# Designing a nanobody against a carboxymuconolactone decarboxylase-like protein

The target is a carboxymuconolactone decarboxylase-like domain-containing protein: MRPKSLNRPSIRSEHMARTPTVTRDRIPEKYREAFDHEVAISKNAMENGPGSVMINSPEMRKRANHLVFYFREESELPQNIQEMVMIMTARAKDCQYIWFAHAARARKEGISDAFVDALRDKKPLPKLQGAEQIVVDYATELFGTNRVSDATFKTAIDHFGALLLTELTTMMGYYSMLALNVNAFEVDVPTGGEAPLLV

The starting nanobody, numbered sequentially along its chain: DVQLVESGGGLVQPGGSLRLSCAASESITDRKVLAWYRQGPGEQRELVAVIFGRDSTNYADSVKGRFTISRDNAKNMVYLLMSNLRPEDTAVYYCNRIYSEPWGQGTQVTVSS

Modelled complex:
């Protein structure tokens, strides 16, 4: 019987993830081309963030990154809207990593400090204007009830149209997927900068 | 779509140097992630260097320390400076945005005595 891990010095003490850092020799040969591709792209592909988990499955990670690069390089969703989606997803999934990565960026993109602070602290959200408030209403309903009311959907579709509302909704799902990986594998969250979510 | 055209390949002796150029058909921005790939005889295409943002770079282990990627957004150019070339570096070299499917014609680099 192996001793309980709580009584041993942990290999995880600095890293804090549940699985070892991925190395090339642990990747099956048929996936090494995808692994090498993804490692060559990212400075820290194996060391932090959801990518450090997803690299366990290099082909899957490669395809997931292809999608996120569409949002990064081509999507016409405004950057403030993208950041709103990311921080609303972080709140909904209690994901400290996504919050750390995006809360300060959301402030920089013009989302009010009062809103970001209230979202972090689980306080009543102040009213926003225009497209930002549309996203808050849409995401609050969808994350909270798994549905969107007729009125909220009509307001969102009238403003964004089918193309951008589909992209926005897909981005909520994408960052929820990232949150599940980070949360389940307990990937370390860098320190400093933005204050963490109240959980 | 941005078209990317490679040039500057040629025959070079082992230990030599060569600079490849990649001309973009329209303005590239710091948000575009650009890369050099190569495909040797009978091999799959592999990423060798990537640049994102102004000067953030990474390299395949096989070329690290010998190859340097750079970009000049004002000239719509991406470069690959290759030094200490080896016969194993013989390949067609391609420039592309990462994850982009359309490939240019590439430029042949041959390292041979």
């Amino acid at each position: 019987m192996r001793p309980k891990s709580l009584n041993r010095p942990s290999i995880r003490s600095e890293h804090m993830a549940r699985t070892p850092t991925v190395t090339r020799d642990r990747i099956p040969e048929k996936y090494r081309e995808a692994f090498d591709h993804e490692v060559a792209i990212s400075k820290n592909a194996m060391e932090n963030g959801p990518g450090s988990v997803m690299i366990n499955s290099p082909e899957m990670r490669k395809r997931a990154n292809h999608l996120v690069f569409y949002f990064r390089e081509e999507s016409e969703l405004p950057q403030n809207i993208q950041e709103m989606v990311m921080i609303m997803t972080a709140r909904a999934k209690d994901c400290q990593y996504i919050w750390f990565a995006h809360a300060a960026r959301a402030r920089k993109e013009g989302i009010s400090d009062a809103f970001v602070d209230a979202l972090r602290d689980k306080k009543p959200l102040p009213k926003l204007q225009g497209a930002e408030q549309i996203v808050v209403d849409y995401a609050t309903e969808l994350f909270g009830t798994n549905r969107v009311s007729d009125a909220t959907f009509k307001t969102a579709i009238d403003h964004f149209g089918a193309l951008l509302l589909t992209e926005l909704t897909t981005m909520m799902g994408y960052y929820s997927m990232l949150a599940l990986n980070v949360n389940a594998f307990e990937v370390d969250v860098p320190t400093g900068g933005e204050a963490p979510l109240l959980v | 779509d941005v078209q990317l055209v490679e040039s500057g390949g040629g025959l070079v002796q082992p230990g030599g140097s060569l600079r490849l150029s990649c001309a973009a058909s329209e303005s590239i921005t710091d948000r575009k992630v650009l890369a050099w790939y190569r495909q040797g005889p009978g091999e799959q295409r592999e990423l060798v260097a990537v640049i994102f943002g102004r000067d953030s770079t990474n390299y395949a282990d096989s070329v690290k320390g010998r190859f340097t990627i750079s970009r000049d957004n004002a000239k719509n150019m991406v470069y690959l400076l290759m030094s200490n070339l080896r016969p194993e570096d013989t390949a067609v070299y391609y420039c592309n945005r990462i994850y982009s499917e359309p490939w240019g014609q590439g430029t042949q680099v041959t390292v041979s005595s």

All structures and binding outcomes here are computed predictions, not measurements.

## Round 1: V50T + R97Y

The binder's Val50, in CDR2, rests on target Ile41, while its Arg97, in CDR3, forms salt bridges with target Glu73 and Glu74. Where should V50T + R97Y rank against the starting design in predicted binding?

Far below it. Thr50 only grazes target Ala40 and Ile41, and Tyr97 finds no steady partner. Losing the charge pairing and weakening a hydrophobic contact could both contribute. The starting design stays.

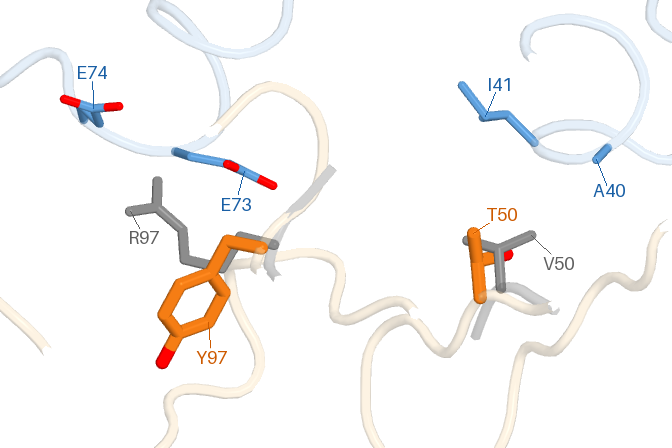
V50T + R97Y near target Ala40, Ile41, Glu73 and Glu74, with old side chains gray, new ones orange and target residues blue. These views use one predicted model apiece and draw its polar contacts as dashes; only those that persist from model to model count as bonds in the text.

## Round 2: Y99F

The binder's Tyr99, in CDR3, lies against the target's helical residues His37, Glu38, Ile41, Lys62, Asn65, His66 and Phe69. It hydrogen-bonds to Glu38 and, through its backbone, to His66. Is Y99F predicted to bind worse?

Yes, worse. Phe99 keeps much of the packing but loses target Glu38 and Lys62. Only a hydroxyl is removed, so its bond to Glu38 probably helps anchor the ring.

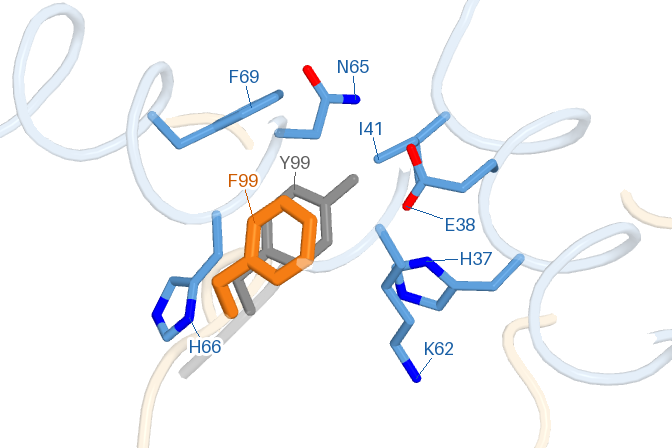
Y99F among target His37, Glu38, Lys62, His66 and Phe69.

## Round 3: V33L + T57D

The binder's Val33, in CDR1, contacts target Phe69 and bonds through its backbone to Glu73. Its Thr57, in CDR2, brushes the target's loop residue Lys43. If only predicted gains are worth keeping, does V33L + T57D qualify?

It doesn't; predicted binding goes down. Leu33 keeps the same partners and Asp57 adds a backbone hydrogen bond to target Lys43, so the contacts leave the decline unexplained.

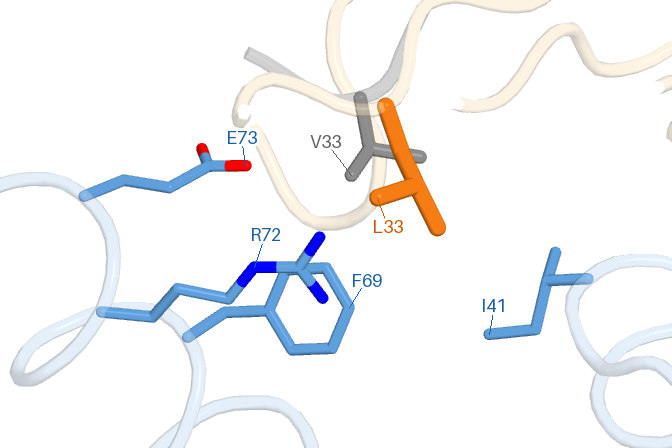
V33L beside target Phe69, Arg72 and Glu73.

## Round 4: V33K + F52V + R97T + Y99F

On the binder, Val33 meets target Phe69 and Glu73, CDR2's Phe52 covers target Ile41, Arg97 pairs with the glutamates, and Tyr99 bonds to target Glu38. What word sums up the predicted effect of replacing them all?

Decline, and a large one. No reliable bound arrangement emerges. Y99F is unfavorable alone, and losing the arginine's charge may compound it.

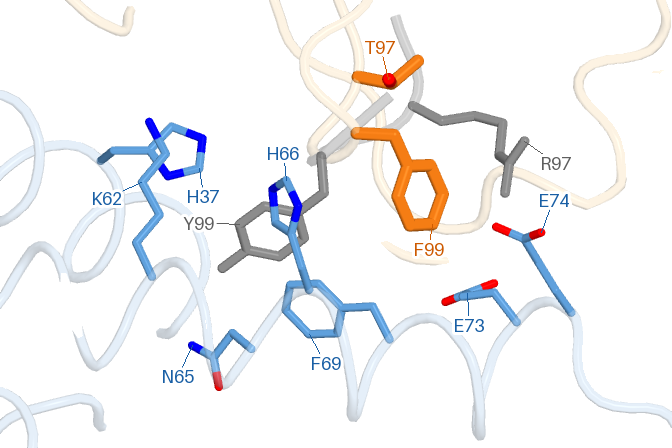
Y99F + R97T near target His66, Phe69, Glu73 and Glu74.

## Round 5: Y99I

The binder's Tyr99 reaches across the target from His37 and Glu38 to His66 and Phe69. How should Y99I rank against the best design so far, still the starting one?

Far below it in predicted binding, with no dependable placement on the target. Isoleucine fares worse than phenylalanine did, suggesting that the flat ring matters as well as the hydroxyl.

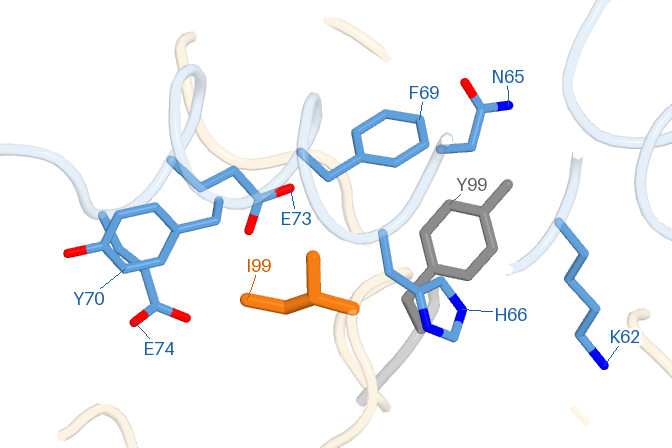
Y99I near target Lys62, Asn65, His66 and Phe69.

## Round 6: F52L + S56Q + N58F + Y99W

In the binder's CDR2, Phe52 touches target Ile41, Ser56 has no steady partner, and Asn58 hydrogen-bonds to the backbone of target Ala40. Binder Tyr99 bonds to target Glu38. Is this variant expected to bind worse?

Yes, far worse, and its position on the target is uncertain. Tryptophan may fit the tyrosine's site poorly, and Phe58 lacks asparagine's hydrogen-bonding amide, but neither effect is isolated.

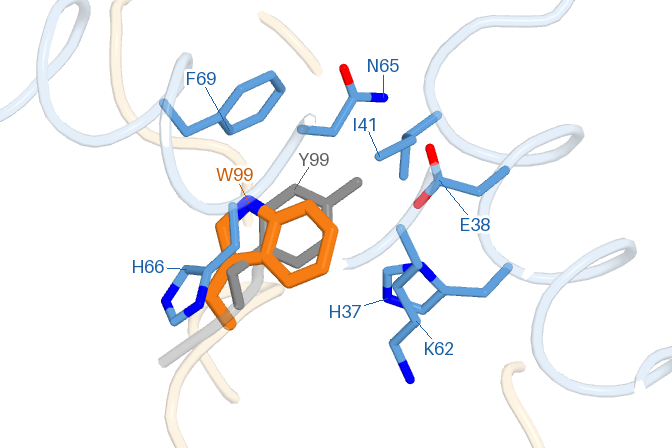
Y99W among target His37, Glu38, Ile41, His66 and Phe69.

## Round 7: V33R + N58W

The binder's Val33 sits against target Phe69 and Glu73, and its Asn58 bonds to target Ala40. Does V33R + N58W earn a place by improving predicted binding?

It doesn't; predicted binding drops sharply, and no trustworthy complex forms. Both replacements are much bulkier, so crowding at either site is plausible.

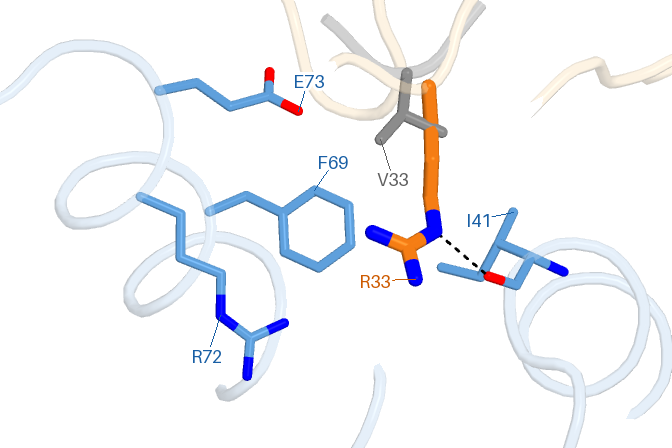
V33R near target Ile41, Phe69, Arg72 and Glu73.

## Round 8: F52L + Y99V

The binder's Phe52 and Tyr99 both touch target Ile41, the tyrosine also reaching Glu38, His66 and their neighbors. What is predicted for F52L + Y99V?

Decline, a steep one. Leu52 merely skims target Ile41 and Arg72, and Val99 retains only target Phe69. Binder Val33 picks up target Arg72, but that probably cannot offset the lost aromatic surface.

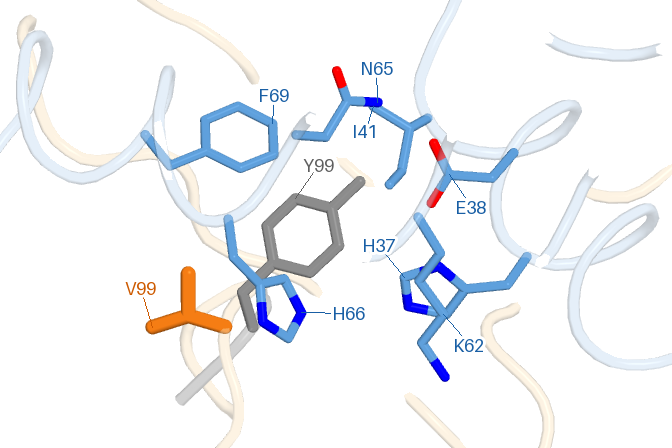
Y99V near target His37, Glu38, His66 and Phe69.

## Round 9: R97K

The binder's Arg97 pairs with both Glu73 and Glu74 on the target. Where does R97K fall relative to the best design so far?

Below it in predicted binding. Lys97 pairs only with target Glu73, and binder Val33 loses its backbone bond to that residue, though binder Phe52 gains target Lys43. Charge alone seems insufficient: arginine's broad guanidinium group is probably better at spanning neighboring carboxylates.

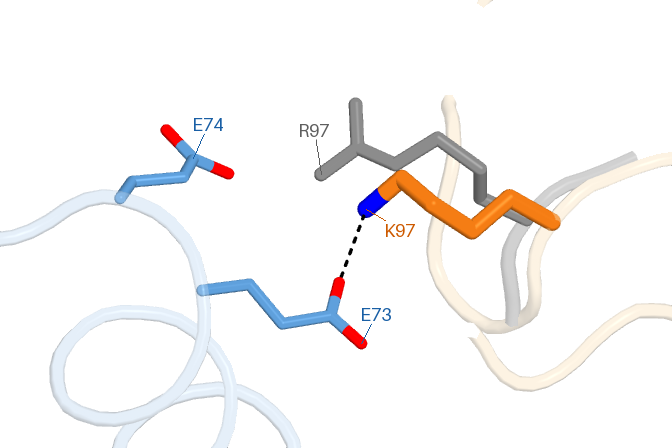
R97K facing target Glu73 and Glu74.

## Round 10: K32D + D55N + S56R + I98L

The binder's Lys32, in CDR1, grazes target Glu73. Its Asp55 and Ser56, in CDR2, make no steady contact, and CDR3's Ile98 rests on target Ile41 and Phe69. Will predicted binding be worse?

Yes, worse. Asp32 sits close to target Glu73 and Arg56 close to target Arg72, so repulsion between like charges is a likely cause. Asn55 stays free and Leu98 keeps the same partners. The starting design remains in place.

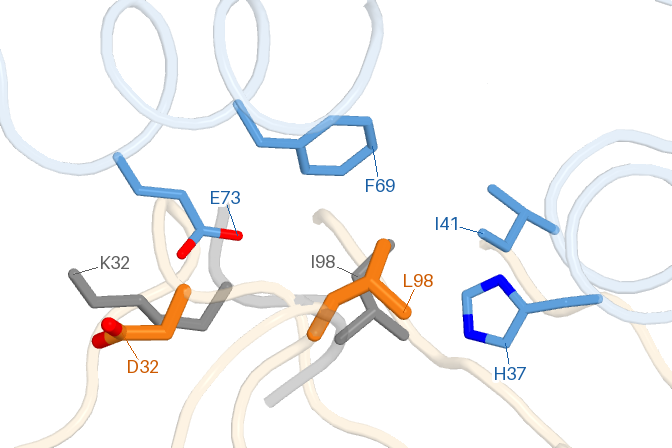
I98L + K32D near target Ile41, Phe69 and Glu73.

## Round 11: V33T

The binder's Val33 leans on target Phe69, and only its backbone bonds to target Glu73. With room only for predicted gains, does V33T qualify?

It qualifies; predicted binding goes up. Thr33 keeps those contacts and adds a side-chain hydrogen bond to target Glu73. Threonine has nearly valine's shape, so it probably supplies the hydroxyl without disturbing the fit. V33T is carried forward.

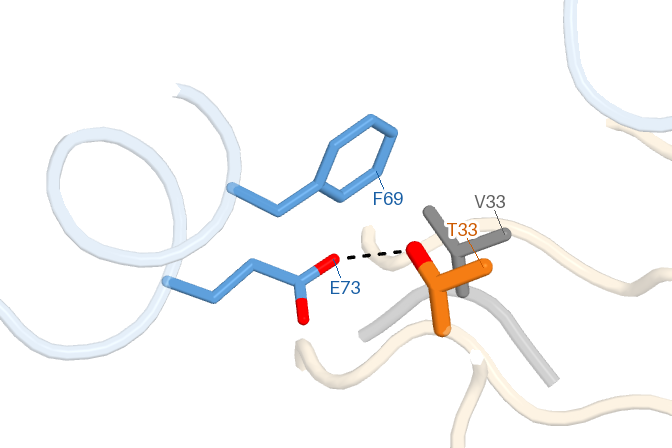
V33T beside target Phe69 and Glu73.

## Round 12: R31K + K32F + D55G + I98L

In the best design so far, binder Arg31 brushes target Glu73 and binder Lys32 bonds to that glutamate's backbone. Binder Asp55 has no steady partner, while Ile98 contacts target Ile41 and Phe69. Which word describes the predicted result?

Improvement. Phe32 now lies against target Glu73, while Lys31, Gly55 and Leu98 engage the target much as their predecessors did. The ring's packing may help, though no edit can be credited separately. All are carried forward.

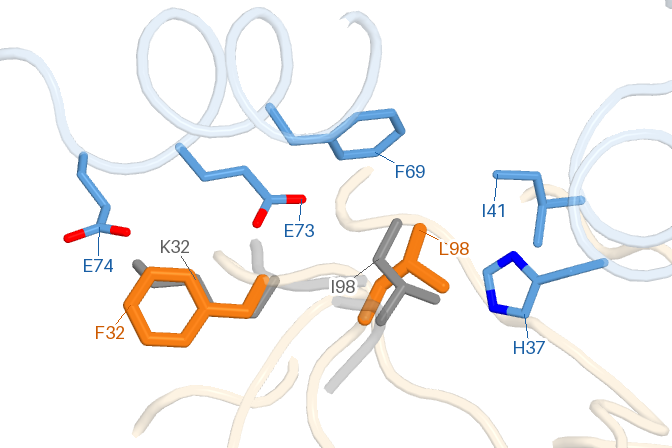
I98L + K32F near target Ile41, Phe69, Glu73 and Glu74.

## Round 13: G53P + L98P

The binder's Gly53, in CDR2, makes no steady contact, and its Leu98 touches target Ile41 and Phe69. How should G53P + L98P rank against the best design so far?

Above it in predicted binding. Pro53 just reaches target Glu73, and Pro98 keeps target Ile41. Binder positions 52 and 98 lose target Phe69, but binder Tyr99 gains a hydrogen bond to target Asn65. Proline restricts the backbone, so one or both edits may hold the loops in a favorable shape. Both are carried forward.

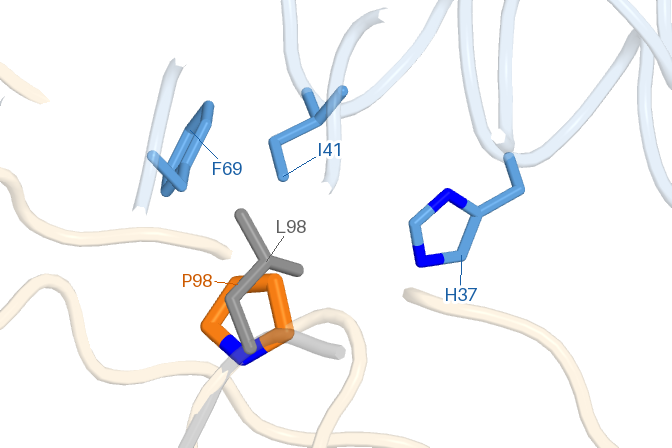
L98P near target His37, Ile41 and Phe69.

## Round 14: T57K

The binder's Thr57 makes only glancing contact with target Lys43. Is T57K expected to bind worse?

No, about equally. Lys57 has no steady target contact, suggesting that this side chain contributes little. The round 13 design stays.

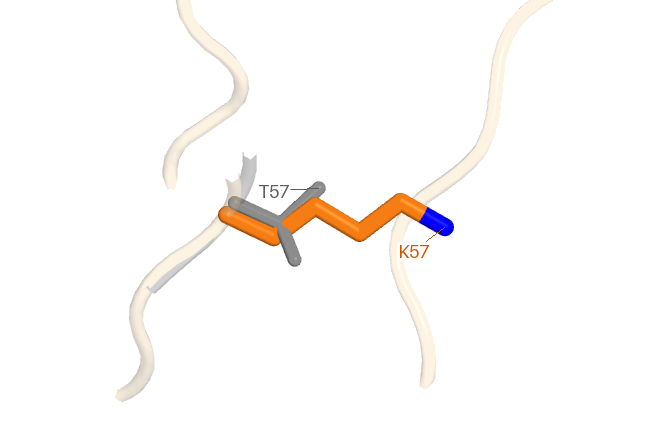
T57K, with no target residue close enough to be drawn.

## Round 15: T57N + R97L

The binder's Thr57 skims target Lys43, while its Arg97 bridges target Glu73 and Glu74. Does T57N + R97L make the cut as a predicted gain?

It doesn't; predicted binding falls. Asn57 still skims target Lys43, but Leu97 has no steady partner, and binder Tyr99 loses its backbone bond to target His66. Since position 57 tolerated lysine, the missing salt bridges are the likelier cause.

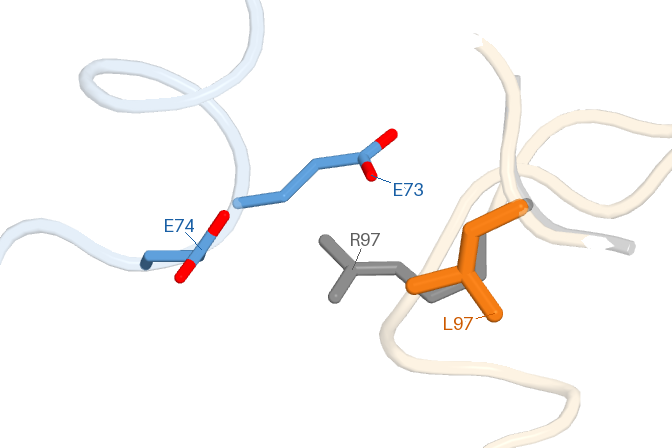
R97L near target Glu73 and Glu74.

## Round 16: F32K + Y99L

The binder's Phe32 rests on target Glu73, and its Tyr99 bonds to target Glu38, Asn65 and His66 amid broad packing. What verdict fits the prediction for F32K + Y99L?

Decline, by a wide margin. Lys32 regains its bond to the backbone of target Glu73. Leu99 keeps target His37, Lys62 and His66 but loses Glu38, Ile41, Asn65 and Phe69. Earlier replacements of the tyrosine suggest this is the main cost.

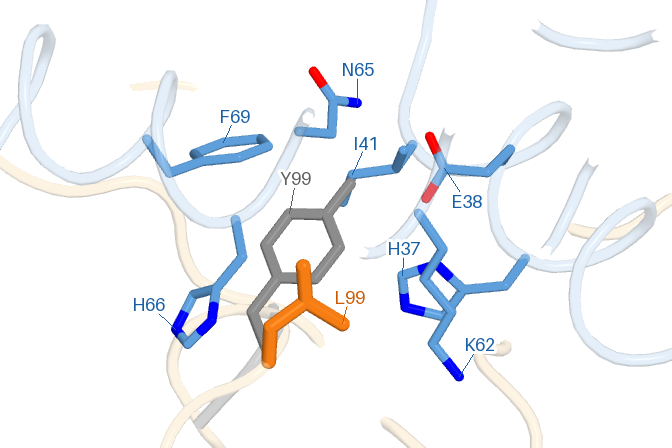
Y99L among target His37, Glu38, Lys62, His66 and Phe69.

## Round 17: F32K + F52W + N58Y + Y99Q

On the binder, Phe32 meets target Glu73, Phe52 meets target Ile41, Asn58 engages target Ala40 and Lys43, and Tyr99 bonds to target Glu38, Asn65 and His66. Where should this variant rank against the best design so far?

Far below it in predicted binding, without a credible bound structure. Glutamine can hydrogen-bond but lacks tyrosine's ring, and the larger CDR2 residues may also interfere.

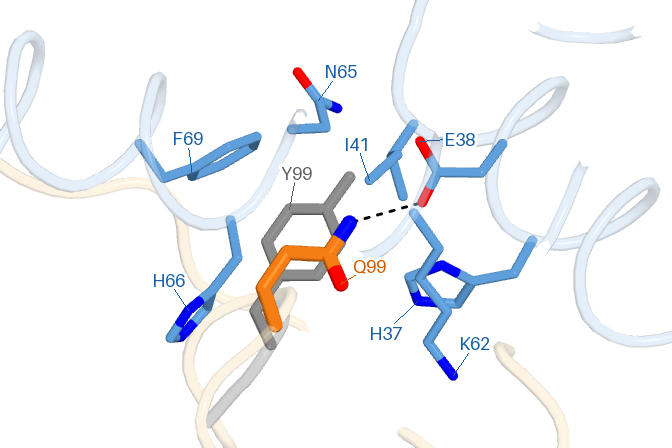
Y99Q near target Glu38, Asn65, His66 and Phe69.

## Round 18: F32H + T33I + F52K + N58L

The binder's Phe32 and Thr33 engage target Glu73, its Phe52 covers target Ile41, and its Asn58 bonds to target Ala40. Is this variant predicted to bind worse?

Yes, far worse. His32 hardly reaches target Glu73, Ile33 keeps only target Phe69, and Lys52 grazes target Ile41, Ser42 and Lys43. Leu58 touches target Ala40 and Lys43 without a hydrogen bond, and binder Tyr99 loses its bond to target Asn65. These losses probably add up.

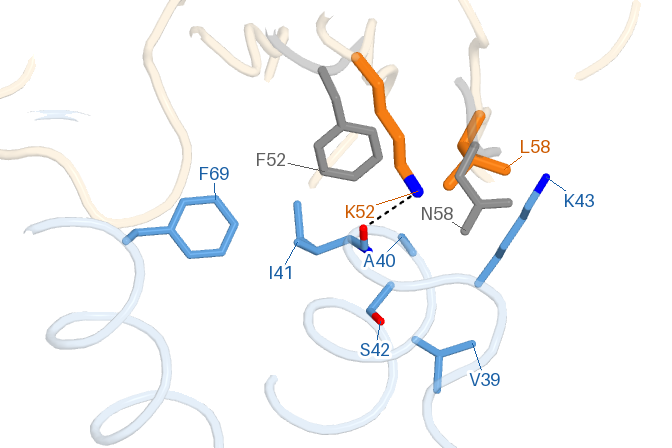
N58L + F52K near target Ala40, Ile41, Ser42 and Lys43.

## The final design and what the target wants

The best design overall comes from round 13 and carries R31K + K32F + V33T + G53P + D55G + I98P. It is predicted to bind far better than the start, with a confidently modelled interface.

Its sequence is: DVQLVESGGGLVQPGGSLRLSCAASESITDKFTLAWYRQGPGEQRELVAVIFPRGSTNYADSVKGRFTISRDNAKNMVYLLMSNLRPEDTAVYYCNRPYSEPWGQGTQVTVSS

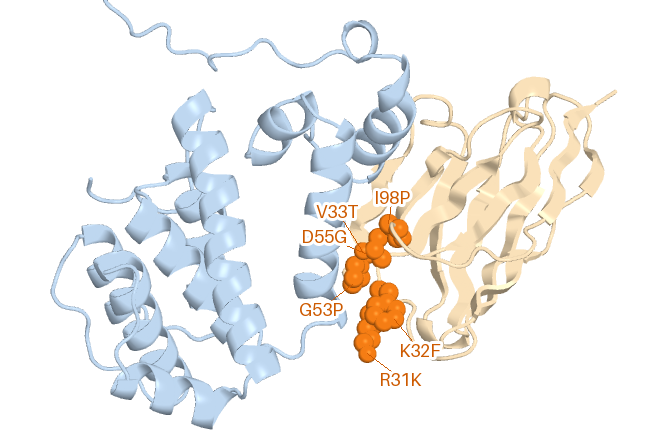
The whole final complex, with the target pale blue, the binder pale orange and side chains that differ from the start as orange spheres.

The predictions favor tyrosine at binder position 99, where a ring packs against the target's helices and hydrogen bonds reach Glu38, Asn65 and His66. At target Glu73 and Glu74, they favor binder Arg97 to span both charges, with Thr33 adding a hydroxyl bond to Glu73 while resting on Phe69.

Around target Ile41, the favored design places nonpolar Val50, Phe52 and Pro98, and its Asn58 bonds to the backbone of target Ala40. Binder framework residues Tyr37, Gln44 and Leu47 extend the interface over target Glu33, His37 and Ala40, though they were never varied. Binder Phe32 and the prolines at 53 and 98 are supported only in combination, while position 57 appears to matter little.

The predictions argue against replacing binder Tyr99 or Arg97, even conservatively. With less certainty, because the edits came in groups, they also disfavor larger side chains at binder positions 33 and 58, replacing Phe52, and placing like charges beside target Glu73 or Arg72.